# Designing a minibinder for Immunity protein 50

The surface this binder covers on Immunity protein 50, from Bacillota, is a patch of strands and loops that mixes acidic and hydrophobic side chains. The 92-residue binder meets it mainly with helices 2 and 3. All structures and effects on binding here are computed, not measured.

Target sequence: MINLNAPILPWVGIGGLSLHSHISNYYPLLVNEDVQAKLLGKFLIRYEINESVDLWFNLMNGKLFKITALNKYRGMLFGKIRIGMHINEVLSIEPSFEYDDFEEVYCSSKGIYIETNPVNETVMWISVFVRESENQDFEDGNW

Starting binder: SDLLEKADEYVEENGDEFIDGIMEFVKAGDDEAGALLWYARIPIAKKFLREAVDADDDLDEDEKEKQFRAALREVRRGFKEKLKARQRELAQ

Computed backbone of the complex, before any changes:
């Protein structure tokens, strides 16, 4: 069960779900007919769970490497940053965010991605991920 | 470069239609669908630009990647400017 009020924890998890955990821990959740799955290339898969979170697995090692909080999520990052907040408020609270104009994402060295609604500049999605996701050999699963 | 011209042409040929669709979702109160459509524009543009740059036999792989990234940045910039222009028109 996903806790929509759990804090967003960089490097650790979202919704009470832990990064690095194995996909086999999630089978009852993932085999639900309301959960959609999308294969991303050969070995990365994203499960979309009812507008609450996306879960991203590397199938070479079965590990959860990224979690994205979606529009139903209510828990906060650093106790202050939430889905729906204007990006200018986010930048005031956490100045380490820098905009990557190529990936169209606000990135922080504290282990967070934020994506915004381009019409009103509000936070749409907040992601946390494993440190290993930035390794050159990430996709081979040796982490 | 030729790829930057293709990027500009891509935005001119496709941008207004994407922006129209986004604004229809926003007018209907579905801001999330509008944002999803906004981000969906990029995979299509990536495919177009990747095919164009890979067809250039005079470029090595490092130069192909450099030109691809610059062209994609130009597509993103062009779509953003069209969105801002539409927002200014609606604010009148």
């Amino acid at each position: 069960m996903i806790n929509l009020n759990a804090p967003i924890l960089p490097w650790v998890g979202i919704g009470g779900l832990s990064l690095h955990s194995h996909i086999s821990n999630y089978y009852p959740l993932l085999v639900n007919e309301d959960v959609q799955a999308k294969l991303l290339g050969k070995f990365l898969i994203r499960y979309e769970i009812n507008e609450s979170v996306d879960l991203w697995f590397n199938l070479m090692n079965g590990k959860l490497f990224k979690i994205t909080a979606l529009n139903k999520y209510r828990g906060m990052l650093f106790g202050k940053i939430r889905i729906g907040m204007h990006i200018n408020e986010v930048l005031s609270i956490e100045p380490s965010f820098e905009y990557d104009d190529f990936e169209e994402v606000y990135c922080s060295s504290k282990g967070i991605y934020i994506e915004t609604n381009p019409v009103n500049e509000t936070v749409m999605w907040i992601s946390v991920f494993v440190r290993e996701s930035e390794n050159q050999d990430f996709e081979d699963g040796n982490w | 470069s030729d790829l930057l011209e293709k990027a500009d042409e891509y935005v001119e040929e496709n941008g207004d239609e994407f922006i129209d669709g986004i604004m229809e979702f926003v007018k209907a109160g579905d801001d999330e669908a509008g944002a999803l459509l906004w981000y969906a524009r990029i995979p299509i543009a990536k495919k177009f630009l990747r095919e164009a740059v890979d067809a250039d036999d005079d470029l090595d792989e490092d130069e192909k990647e450099k030109q691809f990234r610059a062209a994609l940045r130009e597509v993103r910039r062009g779509f953003k400017e069209k969105l801002k222009a539409r927002q200014r028109e609606l604010a009148q």

Each trial mutates the incumbent, the best binder so far.

## E51L+R76E

How does the binder fare with E51L+R76E? It is expected to be a much weaker binder, with no reliable placement. Its E51, in helix 2, had no steady contact, but R76, in helix 3, salt-bridged target E104, packed against target F102 and hydrogen-bonded to its backbone. A glutamate there is probably repelled.

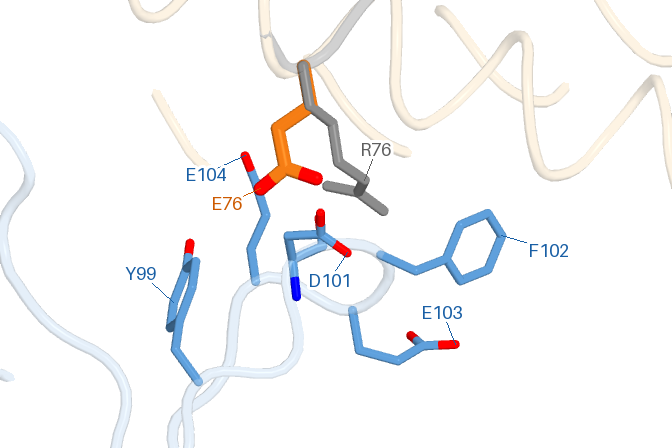
R76E, laid onto the earlier pose near target F102 and E104, with the old side chain gray, the new orange and target residues blue. Here and below, any dashes link polar atoms that lie close in one sampled model; the text follows the consensus of the predictions, so the two can differ.

## L37I+Y39F+E61D

What do L37I+Y39F+E61D do? They are predicted to weaken binding and leave the pose uncertain. Of these, only Y39, in helix 2, made steady contacts, packing on target W125 and hydrogen-bonding to the target's T116 backbone. Phenylalanine lacks the hydroxyl for that bond, a possible cause.

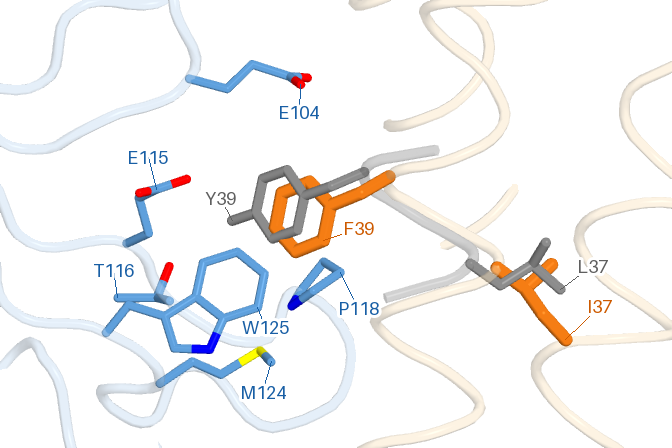
Y39F and L37I with target T116, P118 and W125.

## I22V+K46R

What follows from I22V+K46R, in helices 1 and 2? The modelled interaction gets stronger. Position 22 only grazes target V119 either way, while R46 forms a salt bridge to target E103 that lysine did not, perhaps through longer reach. Binder D31 and A35 also gain packing on target M124 and W125, respectively. Both mutations are kept.

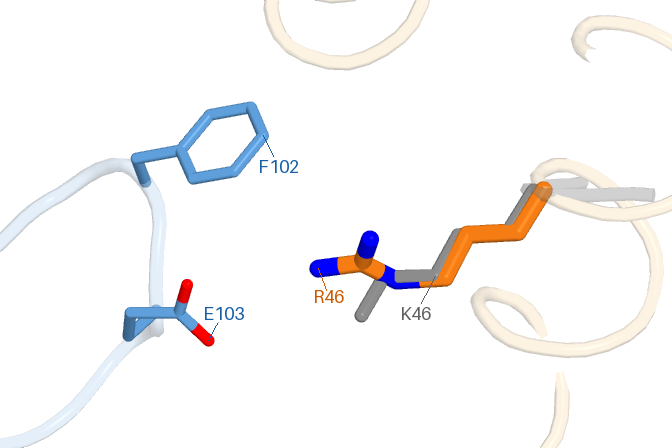
K46R with target F102 and E103.

## Y39F+E61D

How does the new incumbent take Y39F+E61D? The pair is computed to be highly unfavorable, and no dependable pose emerges. L37I is thus unnecessary for a loss. Since binder E61 had no steady contact, the missing hydrogen bond to target T116 is the likelier explanation.

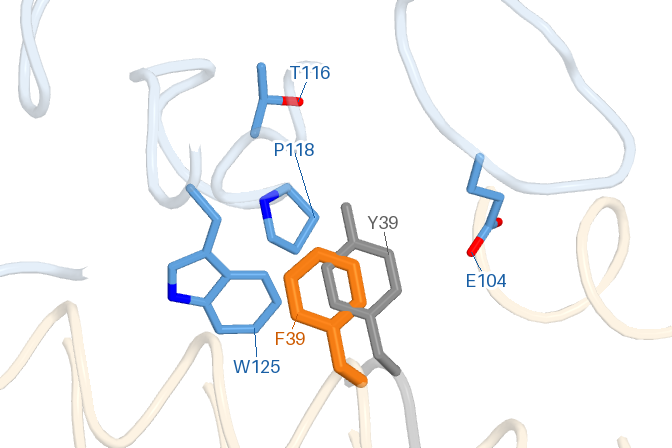
Y39F with target T116, P118 and W125.

## Y39G+L72A

And Y39G+L72A? These are predicted to be very harmful, leaving the binder without a clear position. Glycine removes the ring that lay on target W125, and alanine shortens the helix 3 leucine that lay on target F102. Either could cost hydrophobic packing.

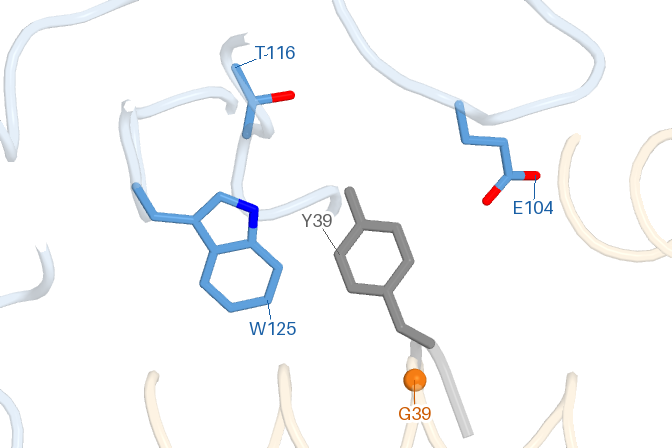
Y39G with target E104, T116 and W125.

## E32V+W38Y

What happens with E32V+W38Y, both in helix 2? The modelled interaction gets weaker. Binder E32 sat near the like-charged target E51, whereas valine merely brushes target N117 and M124. Y38 packs on target P118 as tryptophan did. Neighboring contacts shift, undoing the recent gains at binder D31 and A35 while adding others, so the cause is unclear.

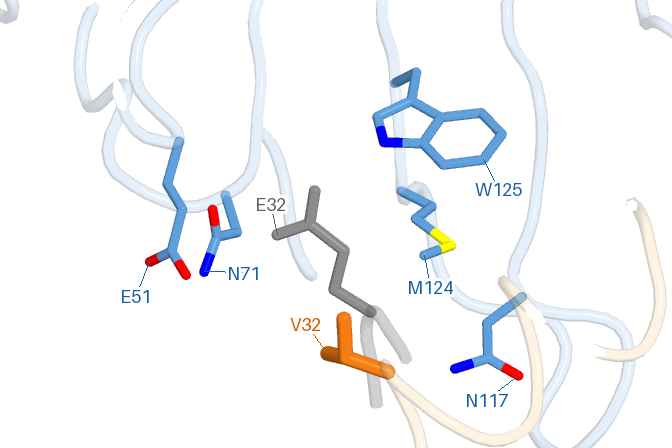
E32V with target E51, N117 and M124.

## E32K+R73E

What is the effect of E32K+R73E? This pair is predicted to weaken binding greatly, and the pose becomes unreliable. Lysine might complement target E51, but R73, in helix 3, had salt-bridged target D101. Replacing that attraction with repulsion may outweigh any benefit.

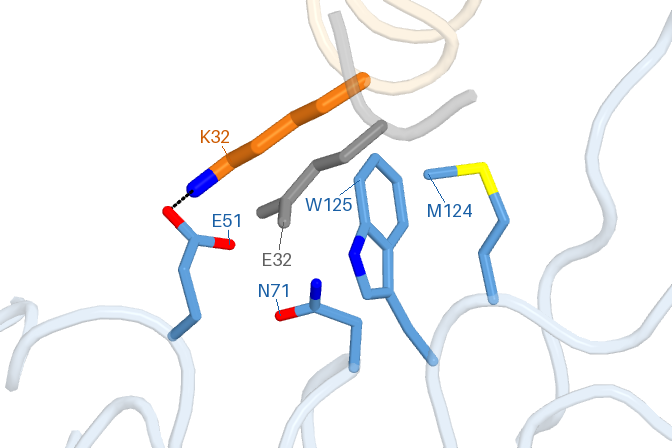
E32K with target E51, N71 and M124.

## E32H+R41P

Where do E32H+R41P lead? The variant is expected to be a far weaker binder and cannot be placed confidently. Histidine removes the negative charge near target E51, but proline gives up R41's salt bridge to target E104 and probably distorts helix 2.

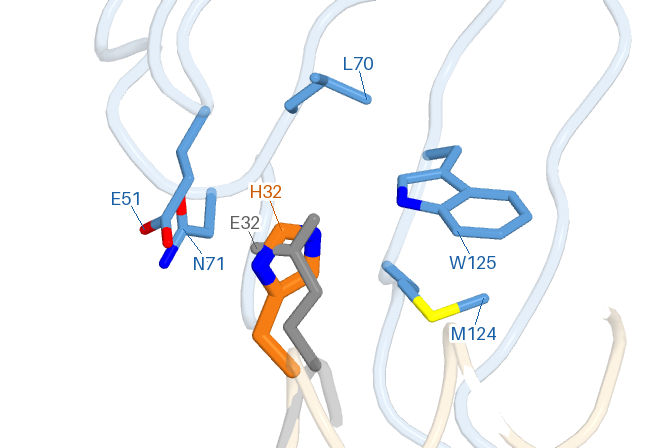
E32H with target E51, N71 and M124.

## D31E+R76E

How do D31E+R76E turn out? They are computed to be strongly unfavorable, with no trustworthy pose. Lengthening D31, in helix 2, could disturb its packing on target M124. However, both variants carrying R76E lose heavily, which suggests repulsion from target E104.

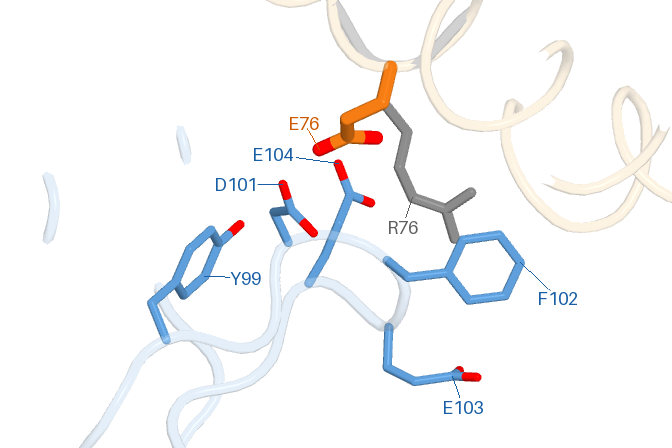
R76E, laid onto the earlier pose, with target F102, E103 and E104.

## Y39N+R46L

What about Y39N+R46L? The modelled interaction gets much weaker, and the placement is uncertain. Asparagine can hydrogen-bond but offers no aromatic ring to target W125, while leucine cannot form the salt bridge to target E103. Either loss could be responsible.

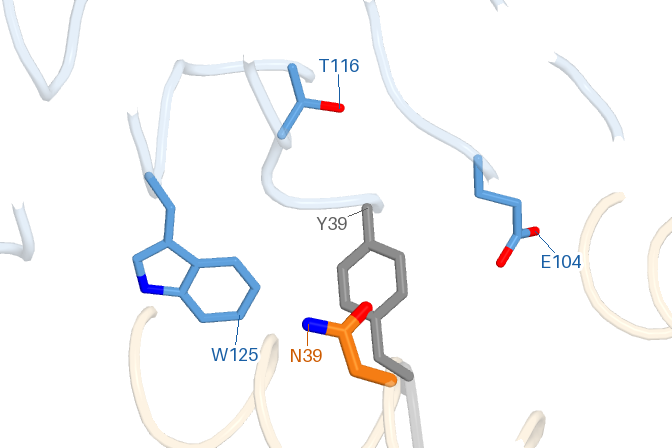
Y39N, laid onto the earlier pose, with target T116 and W125.

## A35S+L83V

How do A35S+L83V affect the design? They are predicted to be very harmful, and no convincing pose remains. A35, in helix 2, rested on target M124 and W125, where a polar serine may fit poorly. L83, in helix 3, packed on target P118, which the shorter valine may not reach.

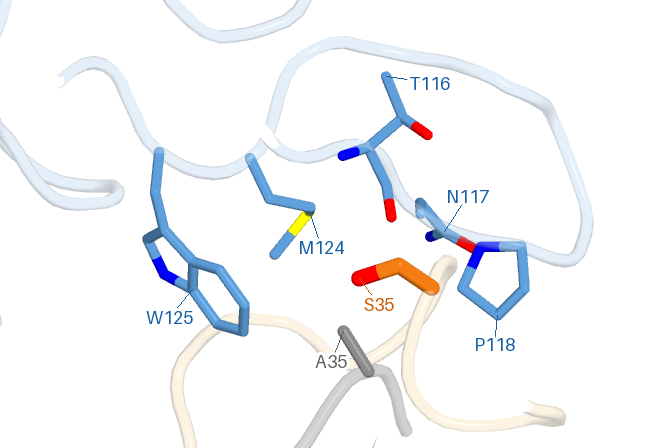
A35S, laid onto the earlier pose, with target P118, M124 and W125.

## Y39D+R46M

What comes of Y39D+R46M? The result is expected to be a much weaker binder, without a settled pose. Aspartate replaces the ring on target W125 with a negative charge near target E104, and methionine cannot pair with target E103. Both plausibly suit this acidic patch badly.

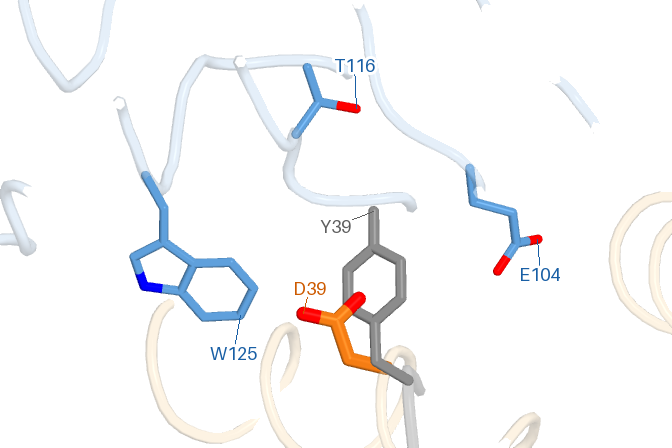
Y39D, laid onto the earlier pose, with target E104, T116 and W125.

## P43A+K47E

What do P43A+K47E, in helix 2, change? They are predicted to strengthen binding greatly. Neither position has a steady target contact before or after, so the effect appears indirect; removing proline may make the helix more regular. Binder D31 leaves target M124, hydrogen-bonds to target N117 and N120, and packs on target V119. Binder E32 no longer sits near target E51, though A35 loses its contact with target W125. Both mutations enter the incumbent.

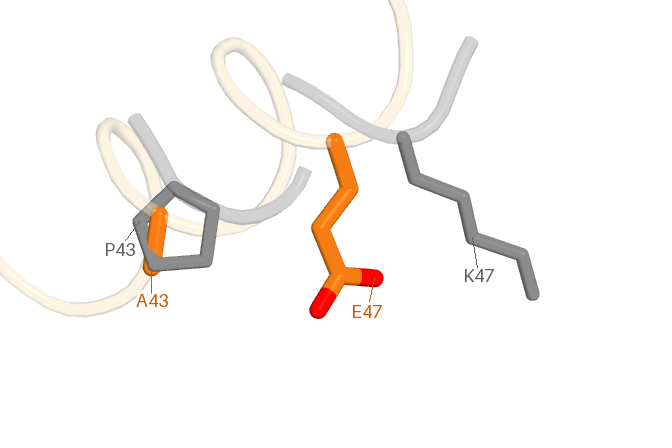
P43A and K47E, with no target residue close enough to draw.

## W38Y+Y39F

How does this incumbent respond to W38Y+Y39F? The pair is predicted to be harmless but brings no gain. Both rings still pack on target P118, and F39 on target W125, although contacts with target E104 and the T116 backbone vanish. The hydroxyl at 39 therefore seems dispensable here, perhaps because the interface is now better supported. The incumbent stays.

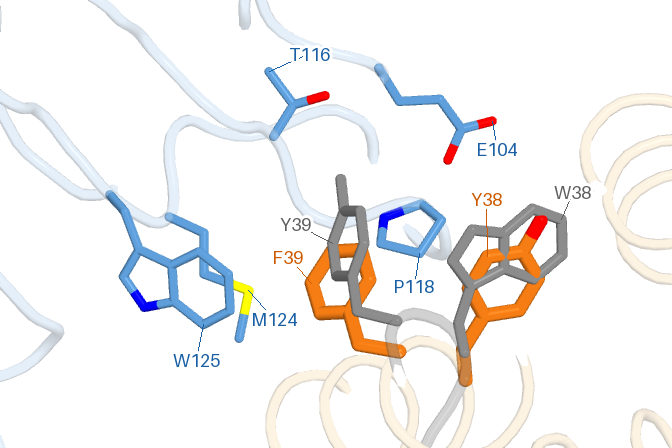
Y39F and W38Y with target E104, T116, P118 and W125.

## F48Y+E61D

What is the outcome of F48Y+E61D, in helices 2 and 3? The modelled interaction stays about the same. Neither site steadily touches the target in either form, and both substitutions are conservative, which may explain the tolerance. Neither is kept.

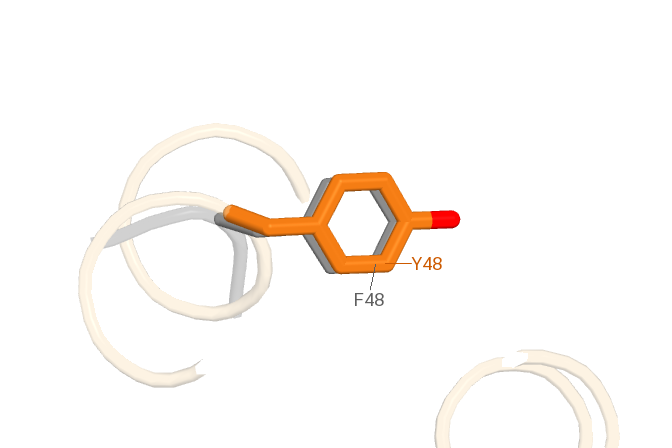
F48Y, with no target residue close enough to draw.

## G34A+W38Y+D54E

How do G34A+W38Y+D54E, all in helix 2, compare? Together they are predicted to be helpful. A34 lightly touches target V119, Y38 keeps target P118 but loses the hydrogen bond to target E104, and position 54 still has no steady contact. Binder Y39 also leaves target E104. In helix 3, R76 gains a salt bridge to target E103, while K80 and L83 gain packing on target P118 and V119, respectively. Alanine and glutamate favor helices more than glycine and aspartate, which may contribute, but no mutation is isolated. All three are carried forward.

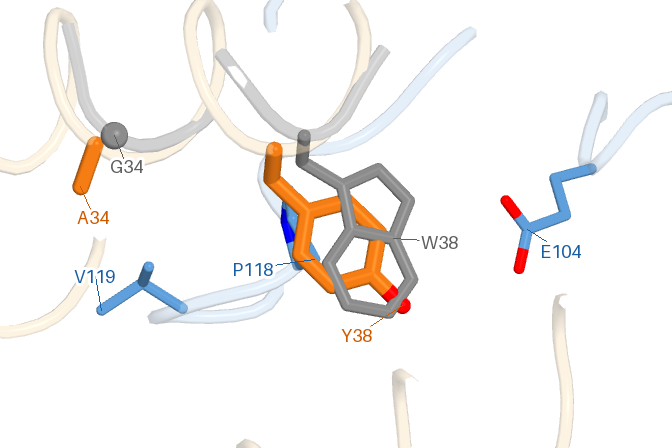
W38Y and G34A with target E104, P118 and V119.

## R69E+R76A

What results from R69E+R76A, in helix 3? The modelled interaction gets far weaker. E69 still packs on target F102 but brings negative charge to an acidic region. A76 only packs on target E104, giving up arginine's salt bridges to target E103 and E104 and its hold on F102. Binder K80 also loses its bridge to target E121. Lost charge pairing is the likely cause.

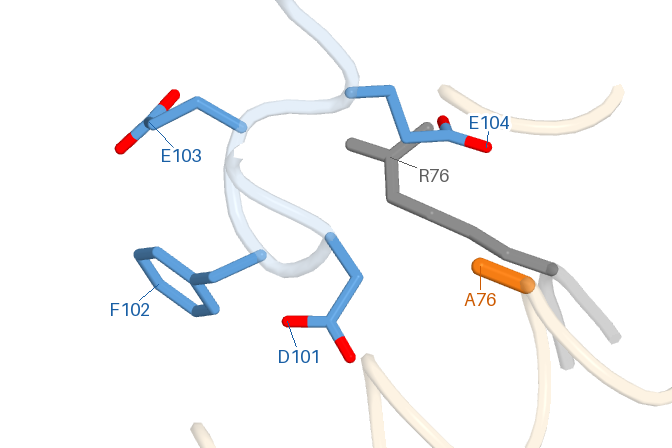
R76A with target F102, E103 and E104.

## A35Y+R73Q

How do A35Y+R73Q fare? They are computed to be highly unfavorable. Y35 gains a hydrogen bond to target E115 but leaves target P118, and nearby binder E32 and L36 lose target N71 and M124, respectively, which suggests crowding. Q73 hydrogen-bonds to target D101, but the salt bridge and the packing on target F102 are gone.

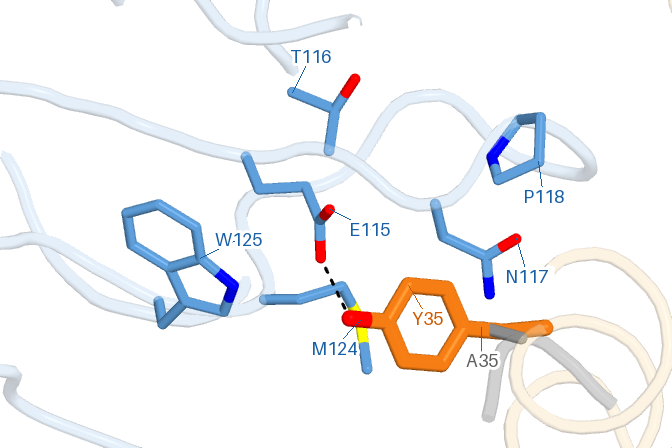
A35Y with target E115, N117, P118 and M124.

## The best design and what the target favors

The best design carries I22V+G34A+W38Y+P43A+K46R+K47E+D54E. It has a confidently modelled interface and is expected to be a much stronger binder than the start.

Final binder: SDLLEKADEYVEENGDEFIDGVMEFVKAGDDEAAALLYYARIAIAREFLREAVEADDDLDEDEKEKQFRAALREVRRGFKEKLKARQRELAQ

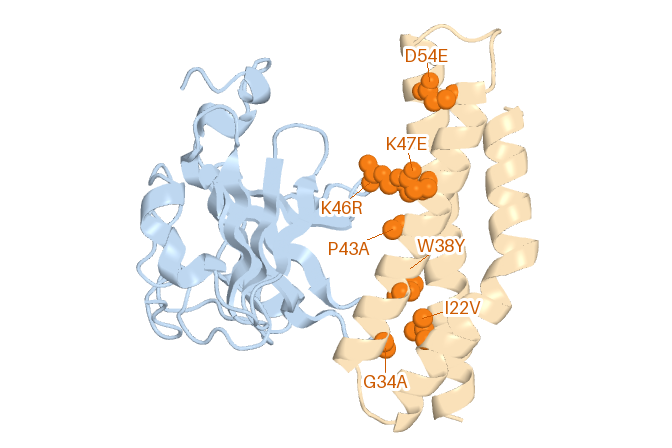
The final complex, with the target pale blue, the binder pale orange and the mutated side chains as orange spheres.

The predictions favor positive side chains facing the target's acidic stretch: binder R73 at target D101, R46 at E103, and R76 at E103 and E104. Binder K80 likewise pairs with target E121, while F68, L72 and the arginines of helix 3 pack around target F102.

Against target P118, V119, M124 and W125, the models favor a small nonpolar residue at binder position 35, aromatic rings at 38 and 39, and leucines at 36 and 83. Tyrosine is the safer choice at 39, and binder D31 and Q87 add hydrogen bonds to the target's loop around V119.

Because mutations came in groups, these preferences are inferences. The predictions argue against acidic or neutral replacements for the salt-bridging arginines, loss of the ring at 39, bulk or polarity at 35, and proline within helix 2.